# Nanobody variants against the adapter protein ClpS

A lone histidine sits among leucines, threonines and methionines on a helical face of the bacterial ATP-dependent Clp protease adapter protein ClpS, the target of this nanobody series. All structures and binding effects were computed from modelled complexes, and none was measured.

Target: MSNNILRQPQLQVETEELKRLRARLLPPYRVILYDDDYNEMNYVVFVLLHCINNLSQAEAERIMLTAHLTGSAIAAVCPKETAEFYQERLLSYGLTATIEPE

Starting nanobody: QVQLVESGGGLVQPGGSLRLSCAASGFTISDYAMTWVRQAPGKGPEWIADIQDDTVRNRDDSTKGRFTISRDNAKNTLYLQMTSLKPEDTALYYCTALGVYPDEEYEPNYYRGPGTQVTVSS

Folding the sequences together gives this model.
Amino acid sequence: MSNNILRQPQLQVETEELKRLRARLLPPYRVILYDDDYNEMNYVVFVLLHCINNLSQAEAERIMLTAHLTGSAIAAVCPKETAEFYQERLLSYGLTATIEPE
Amino acid sequence: QVQLVESGGGLVQPGGSLRLSCAASGFTISDYAMTWVRQAPGKGPEWIADIQDDTVRNRDDSTKGRFTISRDNAKNTLYLQMTSLKPEDTALYYCTALGVYPDEEYEPNYYRGPGTQVTVSS
């Protein structure tokens, strides 16, 4: 009978500690676009503009050229969940992308 | 101040030739990857060619063999030699510059000129 009463305060304390731990473990993430020989450069620019919020045309061009000429480029720096979303969208359009903590 | 200024465009008949120039100031073009791009009304940009460390890459099959990118580092000027021009080559032609050094490899400097109009019409 006493077991049920003792668990509720401990669960609430663990939830607050878990929130603080998650905040300390949630660094911003880089979305990394990689060069490929498969997709046309205009297509890459279009996909970047479509998939990544708030990119200008010039920024999308810079990202594409950086990846194409140097091997890879940062397409975005954002919270992990947003980076996973961006990566998934970029992959769905046939681009090669990874994410990593900054 | 950084500036890219294109020149050499104009009206030319099919089969003709033009040489476009892109004069750079405020930076040294040999430290940059330099690109020629064109854009026709109602179309997306077409990436013609780039040059980096004397390596040329032709990016557009429709202009390959007819258009040649080059640069003169002493004049800090990029060129596009165009031959066998066709009506479908009508577009605004502009140059870009991308810095490629390691410390800024993810977010390098990027500059884009205003362009020069090329019109191919009989």

Numbering is sequential along each chain and follows no antibody scheme. In the starting model, nanobody framework residues P45 and W47 hydrogen-bonded to target N42, and W47 lay against target M41, E61, M64 and L65. Each variant was compared with its parent, the best design up to that point. All mutations were in the nanobody.

## Y106E and Y110Q

In CDR3, Y106 rested on target I32, A73 and I74, while Y110 hydrogen-bonded to target E61 and lay along R62 and L65. The prediction was that recognition would deteriorate should both be replaced. The variant could not be placed reliably, perhaps because smaller polar side chains covered these surfaces poorly.

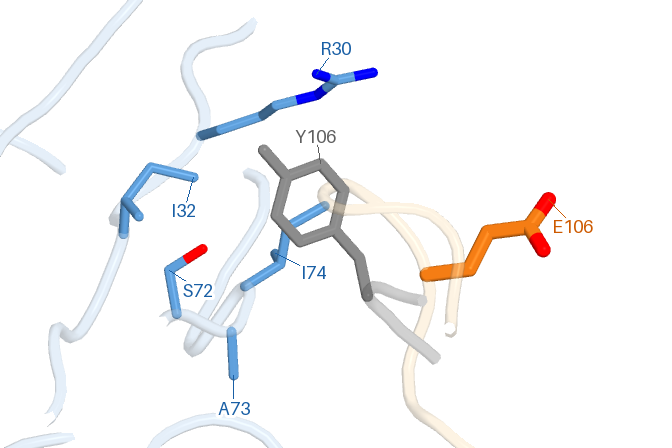
Y106E overlaid on the parent's pose near target I32, A73 and I74, with the old side chain gray, the new one orange and target residues blue. Only one of the repeated predictions is pictured each time, with dashes for its possible hydrogen bonds; a bond that most other predictions lack is treated as absent in the text.

## R59S and Y106N

R59 in CDR2 touched target M41 and hydrogen-bonded to H68, and Y106 covered the patch around target I74. With serine and asparagine introduced, predicted affinity fell. No dependable arrangement emerged, and both replacements may have been too short to reach their partners.

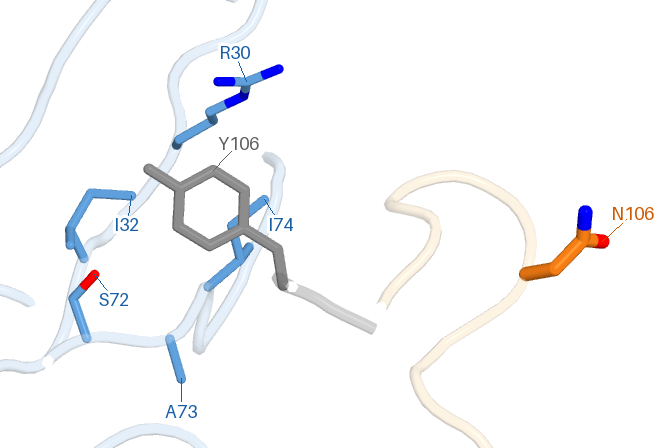
Y106N overlaid on the parent's pose near target I32, A73 and I74.

## R59S and Y106F

Serine again replaced the arginine beside target H68, while the ring on target I74 lost only its hydroxyl. For this pair, predicted binding was lower. The geometry was uncertain, but retaining the ring was not enough, which cast suspicion on R59S without isolating it.

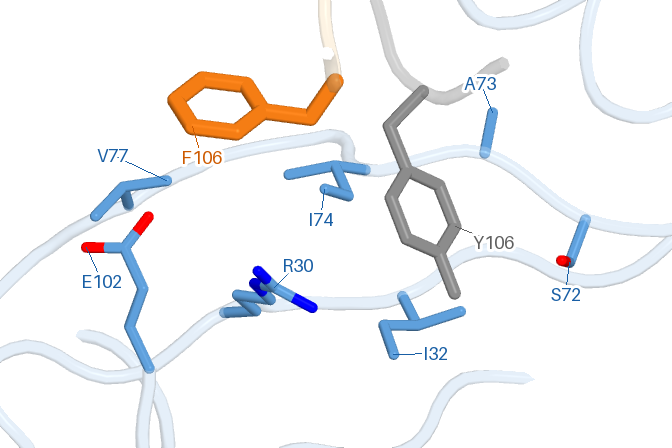
Y106F with target R30, I74, V77 and E102.

## R59L, L98M and V100H

R59 contacted target M41 and H68. In CDR3, L98 lay against target L65, T66 and L69, and V100 had no stable partner. Recognition was expected to deteriorate should all three change. The new contacts were unresolved, though leucine could not supply the arginine's hydrogen bond, and flexible methionine may have fitted the helix less well.

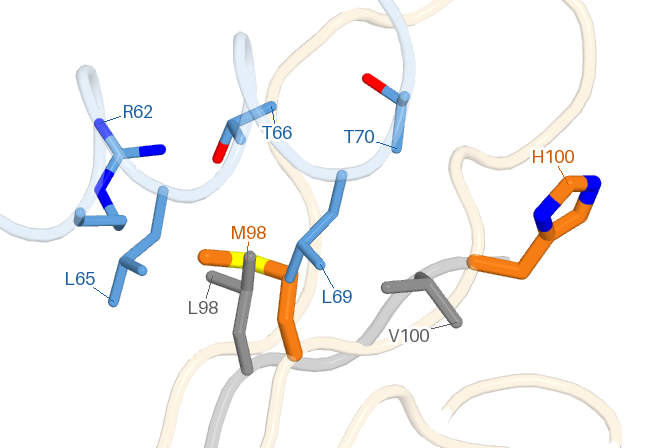
L98M and V100H with target L65, T66, L69 and T70.

## D50K and Y110F

D50 in CDR2 grazed target L69, and Y110 hydrogen-bonded to target E61. With lysine and phenylalanine introduced, computed affinity fell. The complex was poorly defined, and either the charge reversal or the missing hydroxyl could have been responsible.

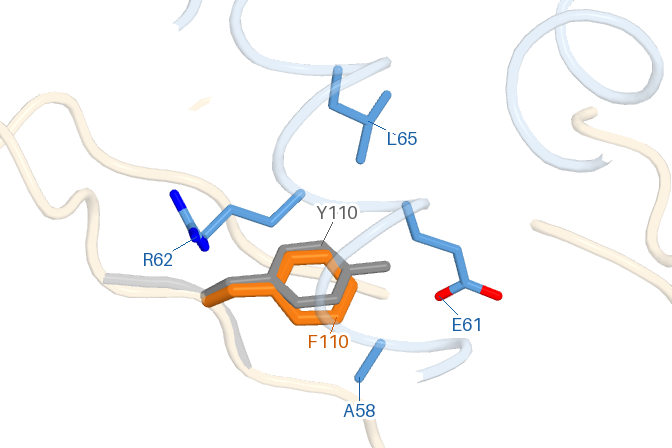
Y110F overlaid on the parent's pose near target E61, R62 and L65.

## Q52L and Y110V

Q52 in CDR2 only brushed target L69, whereas Y110 spanned target E61, R62 and L65. For these two aliphatic substitutions, modelled binding was lower. No clear docking position was found, possibly because valine offered neither the reach nor the hydroxyl of tyrosine.

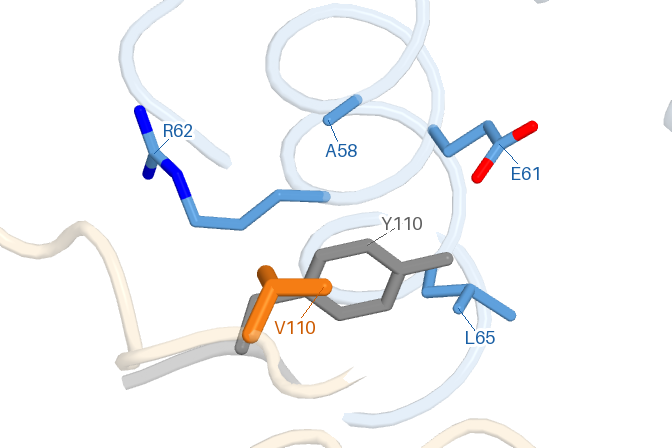
Y110V overlaid on the parent's pose near target E61, R62 and L65.

## Q52P and V56I

Both CDR2 positions were peripheral: Q52 skimmed target L69, and V56 made no lasting contact. Should both be mutated, recognition was predicted to deteriorate. The variant's placement was uncertain, and the old contacts did not explain the loss. Proline may have distorted the loop backbone.

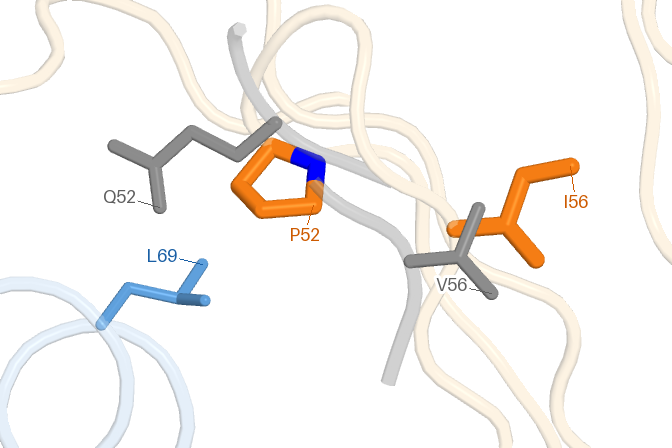
Q52P and V56I with target L69.

## Y110L

Only the tyrosine bonded to target E61 was changed. With leucine introduced, predicted affinity fell. No trustworthy pose remained. This single mutation suggested that hydrophobic bulk was insufficient here, and that the ring, its hydroxyl or both mattered.

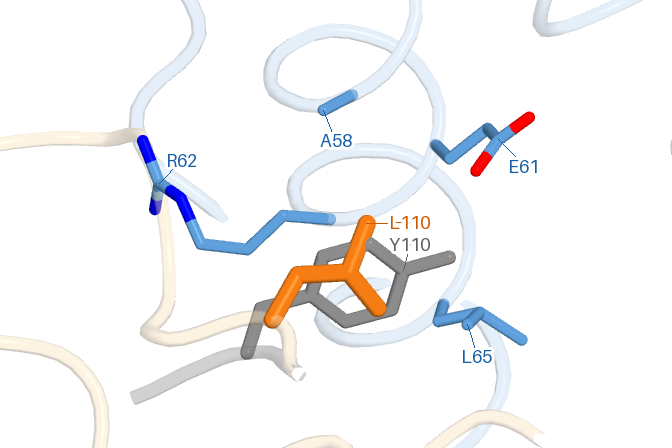
Y110L overlaid on the parent's pose near target E61, R62 and L65.

## Y106W, P108W and Y110D

Along CDR3, Y106 met the target's I74 patch, P108 its T66 and Y110 its E61. For the triple mutant, computed binding was lower. Its contacts could not be assigned. Two tryptophans may have crowded the loop, and aspartate may have been repelled by target E61.

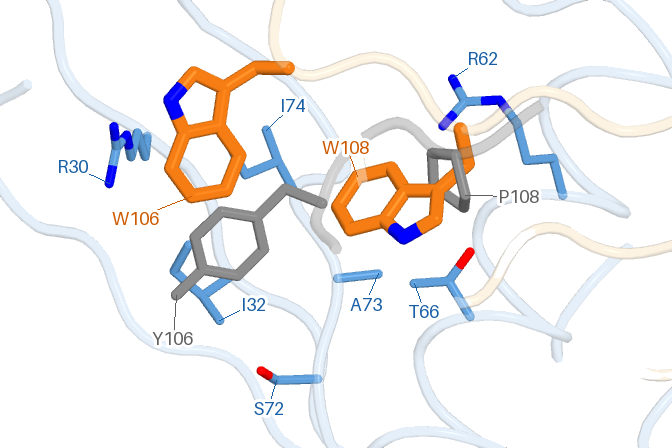
Y106W and P108W overlaid on the parent's pose near target R62, T66 and I74.

## T96I, G99D and P108Q

In CDR3, T96 lightly touched target L65, G99 had no regular partner, and P108 rested on target T66. Recognition was predicted to improve should these mutations be made, and the variant became the parent.

I96 packed against target L65, and Q108 hydrogen-bonded to target R62 and T66, while D99 found no consistent contact. Elsewhere, Y106 left target A73 and Y110 left target L65. Matching a nonpolar side chain to leucine and an amide to polar neighbours plausibly helped, although no mutation was tested alone.

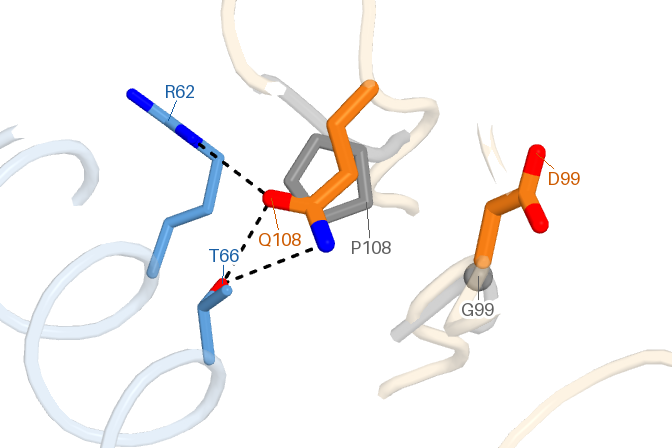
P108Q and G99D with target R62 and T66.

## Q52Y, Y106Q and Y110E

In the new parent, Q52 grazed target L69, Y106 grazed target E102, and Y110 engaged target E61 and R62. With these mutations introduced, predicted affinity fell sharply. The model gave no reliable complex. Removing both CDR3 rings while placing a carboxylate near target E61 was a likely cause.

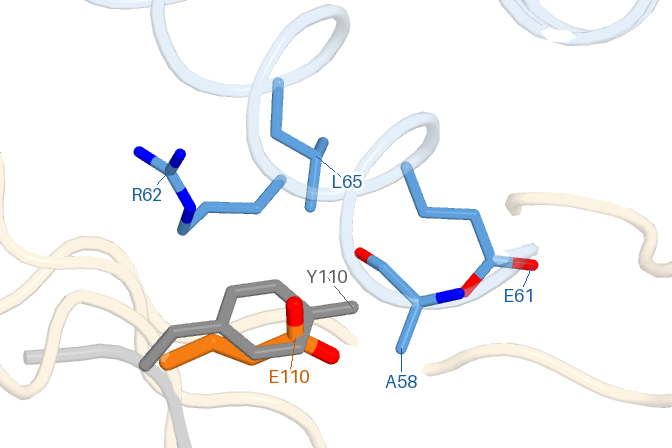
Y110E overlaid on the parent's pose near target E61, R62 and L65.

## D50N

D50, in marginal contact with target L69, was exchanged for its neutral amide counterpart. For this mutation, modelled binding was lower. The pose became uncertain, an effect that so faint a contact did not explain.

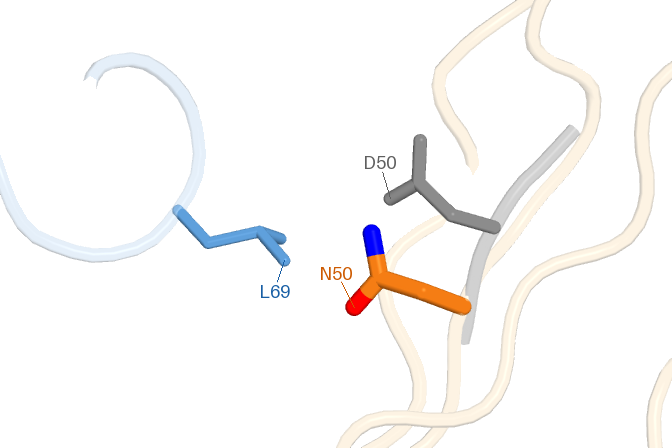
D50N with target L69.

## E104D

E104 in CDR3 had no persistent contact with the target. Should it be shortened to aspartate, recognition was expected to improve, and the mutation was carried forward.

D104 also lacked a steady partner, but its neighbour E105 gained a salt bridge to target R30, and Y106 gained hydrogen bonds to target R30 and E102. Since the charge was unchanged, the shorter side chain probably acted through loop shape, presenting adjacent residues to the target's strands.

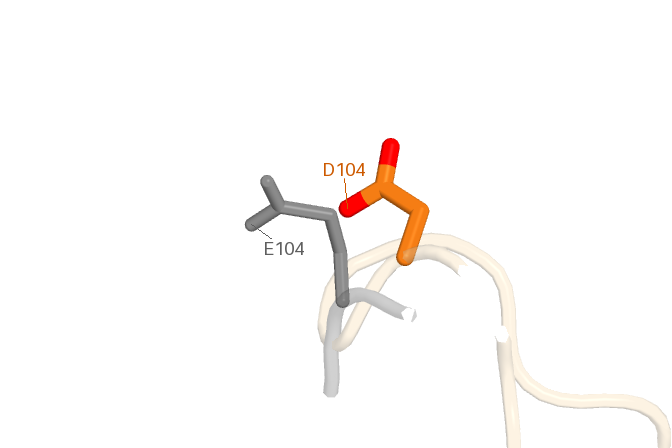
E104D, with no target residue near enough to be drawn.

## D50S and R59Y

D50 brushed target L69, and R59 lay against target M41 and H68, hydrogen-bonding to the latter. With serine and tyrosine introduced, predicted affinity rose, and both entered the parent.

Y59 reproduced the arginine's contacts, S50 had no stable partner, and nanobody R57 settled against target L69. A rigid, neutral ring may have suited the methionine and histidine better than a flexible cation, although this comparison did not separate the two mutations.

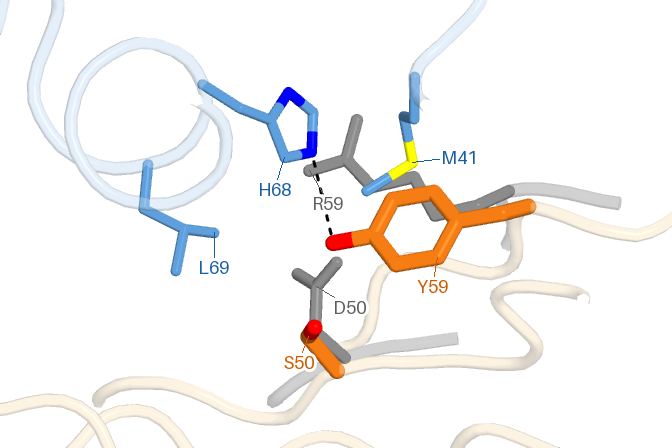
R59Y and D50S with target M41, H68 and L69.

## Q52V, Y106V and Y110Q

Q52 skimmed target L69. Y106 now bonded to target R30 and E102 and covered I74 and V77, while Y110 held target E61. For this combination, computed binding was lower.

Neither valine made a lasting contact, and Q110 only grazed target A58 and R62. Nanobody L98 lost target T66, while R57 gained a hydrogen bond to the backbone of target H68. That gain apparently could not offset the lost tyrosine contacts.

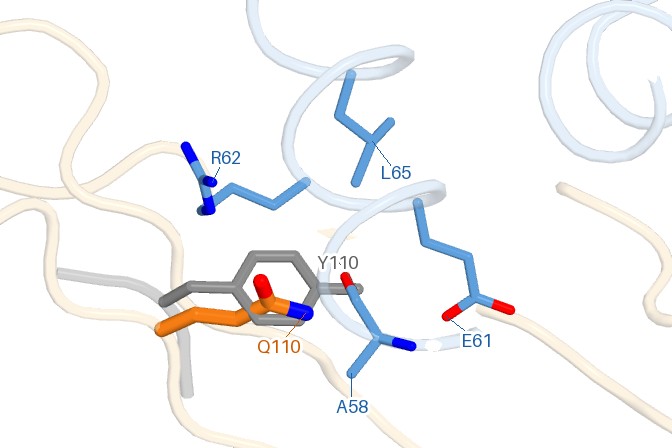
Y110Q with target A58, E61, R62 and L65.

## Q52W, Y106V and Y110Q

The same two tyrosines were removed from beside target R30 and E61, with tryptophan now replacing the glutamine near target L69. Should these mutations be made, recognition was predicted to deteriorate severely. No credible pose was obtained. Only position 52 differed from the preceding variant, suggesting that a bulky ring there compounded the damage.

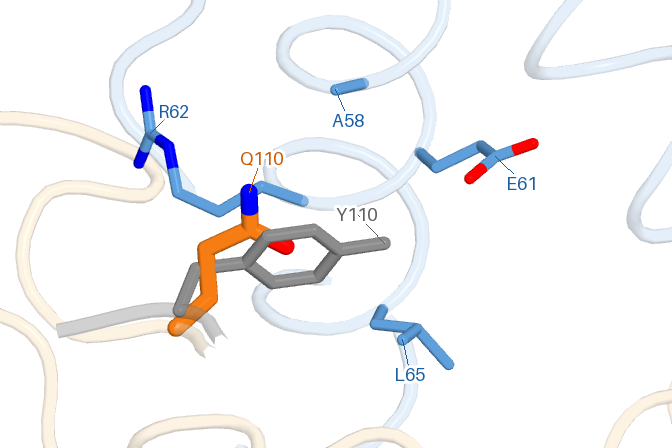
Y110Q overlaid on the parent's pose near target A58, E61 and R62.

## Y59R

Y59, which contacted target M41 and H68, was returned to arginine while S50 stayed. With this reversion introduced, predicted affinity fell steeply, and the nanobody could no longer be placed with confidence. Tyrosine therefore mattered in the S50 background. Both residues had made the same contacts in earlier models, so the advantage may have lain in rigidity or lack of charge.

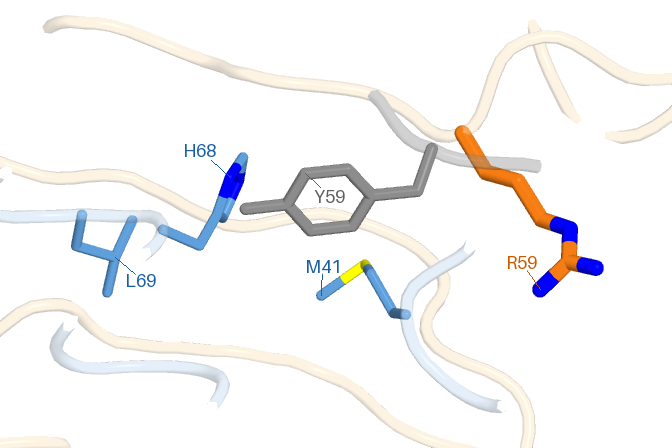
Y59R overlaid on the parent's pose near target M41, H68 and L69.

## D50S, R59Y, T96I, G99D, E104D and P108Q combined

The best design carried these six mutations and was predicted to bind far better than the starting nanobody.

Final nanobody: QVQLVESGGGLVQPGGSLRLSCAASGFTISDYAMTWVRQAPGKGPEWIASIQDDTVRNYDDSTKGRFTISRDNAKNTLYLQMTSLKPEDTALYYCIALDVYPDDEYEQNYYRGPGTQVTVSS

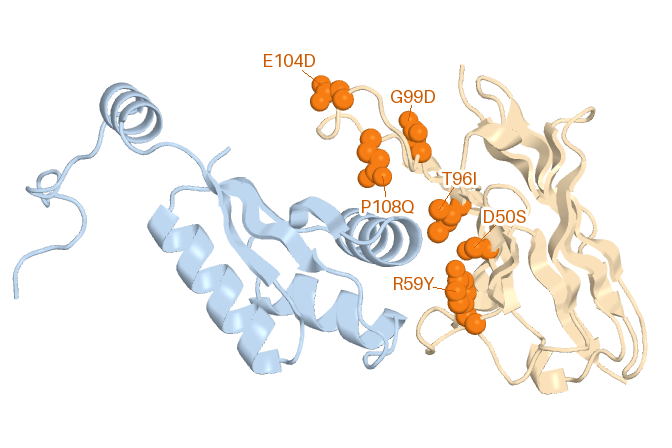
The final complex, with the target pale blue, the nanobody pale orange and side chains that differ from the start as orange spheres.

The predictions favored a nonpolar centre on the target's helices: nanobody W47 against M41, M64 and L65, nanobody L98 against L65 and T66, and nanobody V100 against L69 and T70. Around it, they favored side chains that both pack and hydrogen-bond, namely tyrosine at 59 for target M41 and H68, at 106 for target R30, I74, V77 and E102, and at 110 for target E61 and R62. The preferred design also paired Q108 with target R62 and T66, and E105 with target R30, apparently helped by aspartate at 104.

The models disfavored leucine at 110, asparagine at 50 and, alongside S50, arginine at 59. Every variant that replaced Q52, Y106 or Y110 also ranked lower, though nearly always with other mutations present. On that evidence, the predictions favored keeping the interface tyrosines and avoiding acids near target E61 and large rings at nanobody position 52.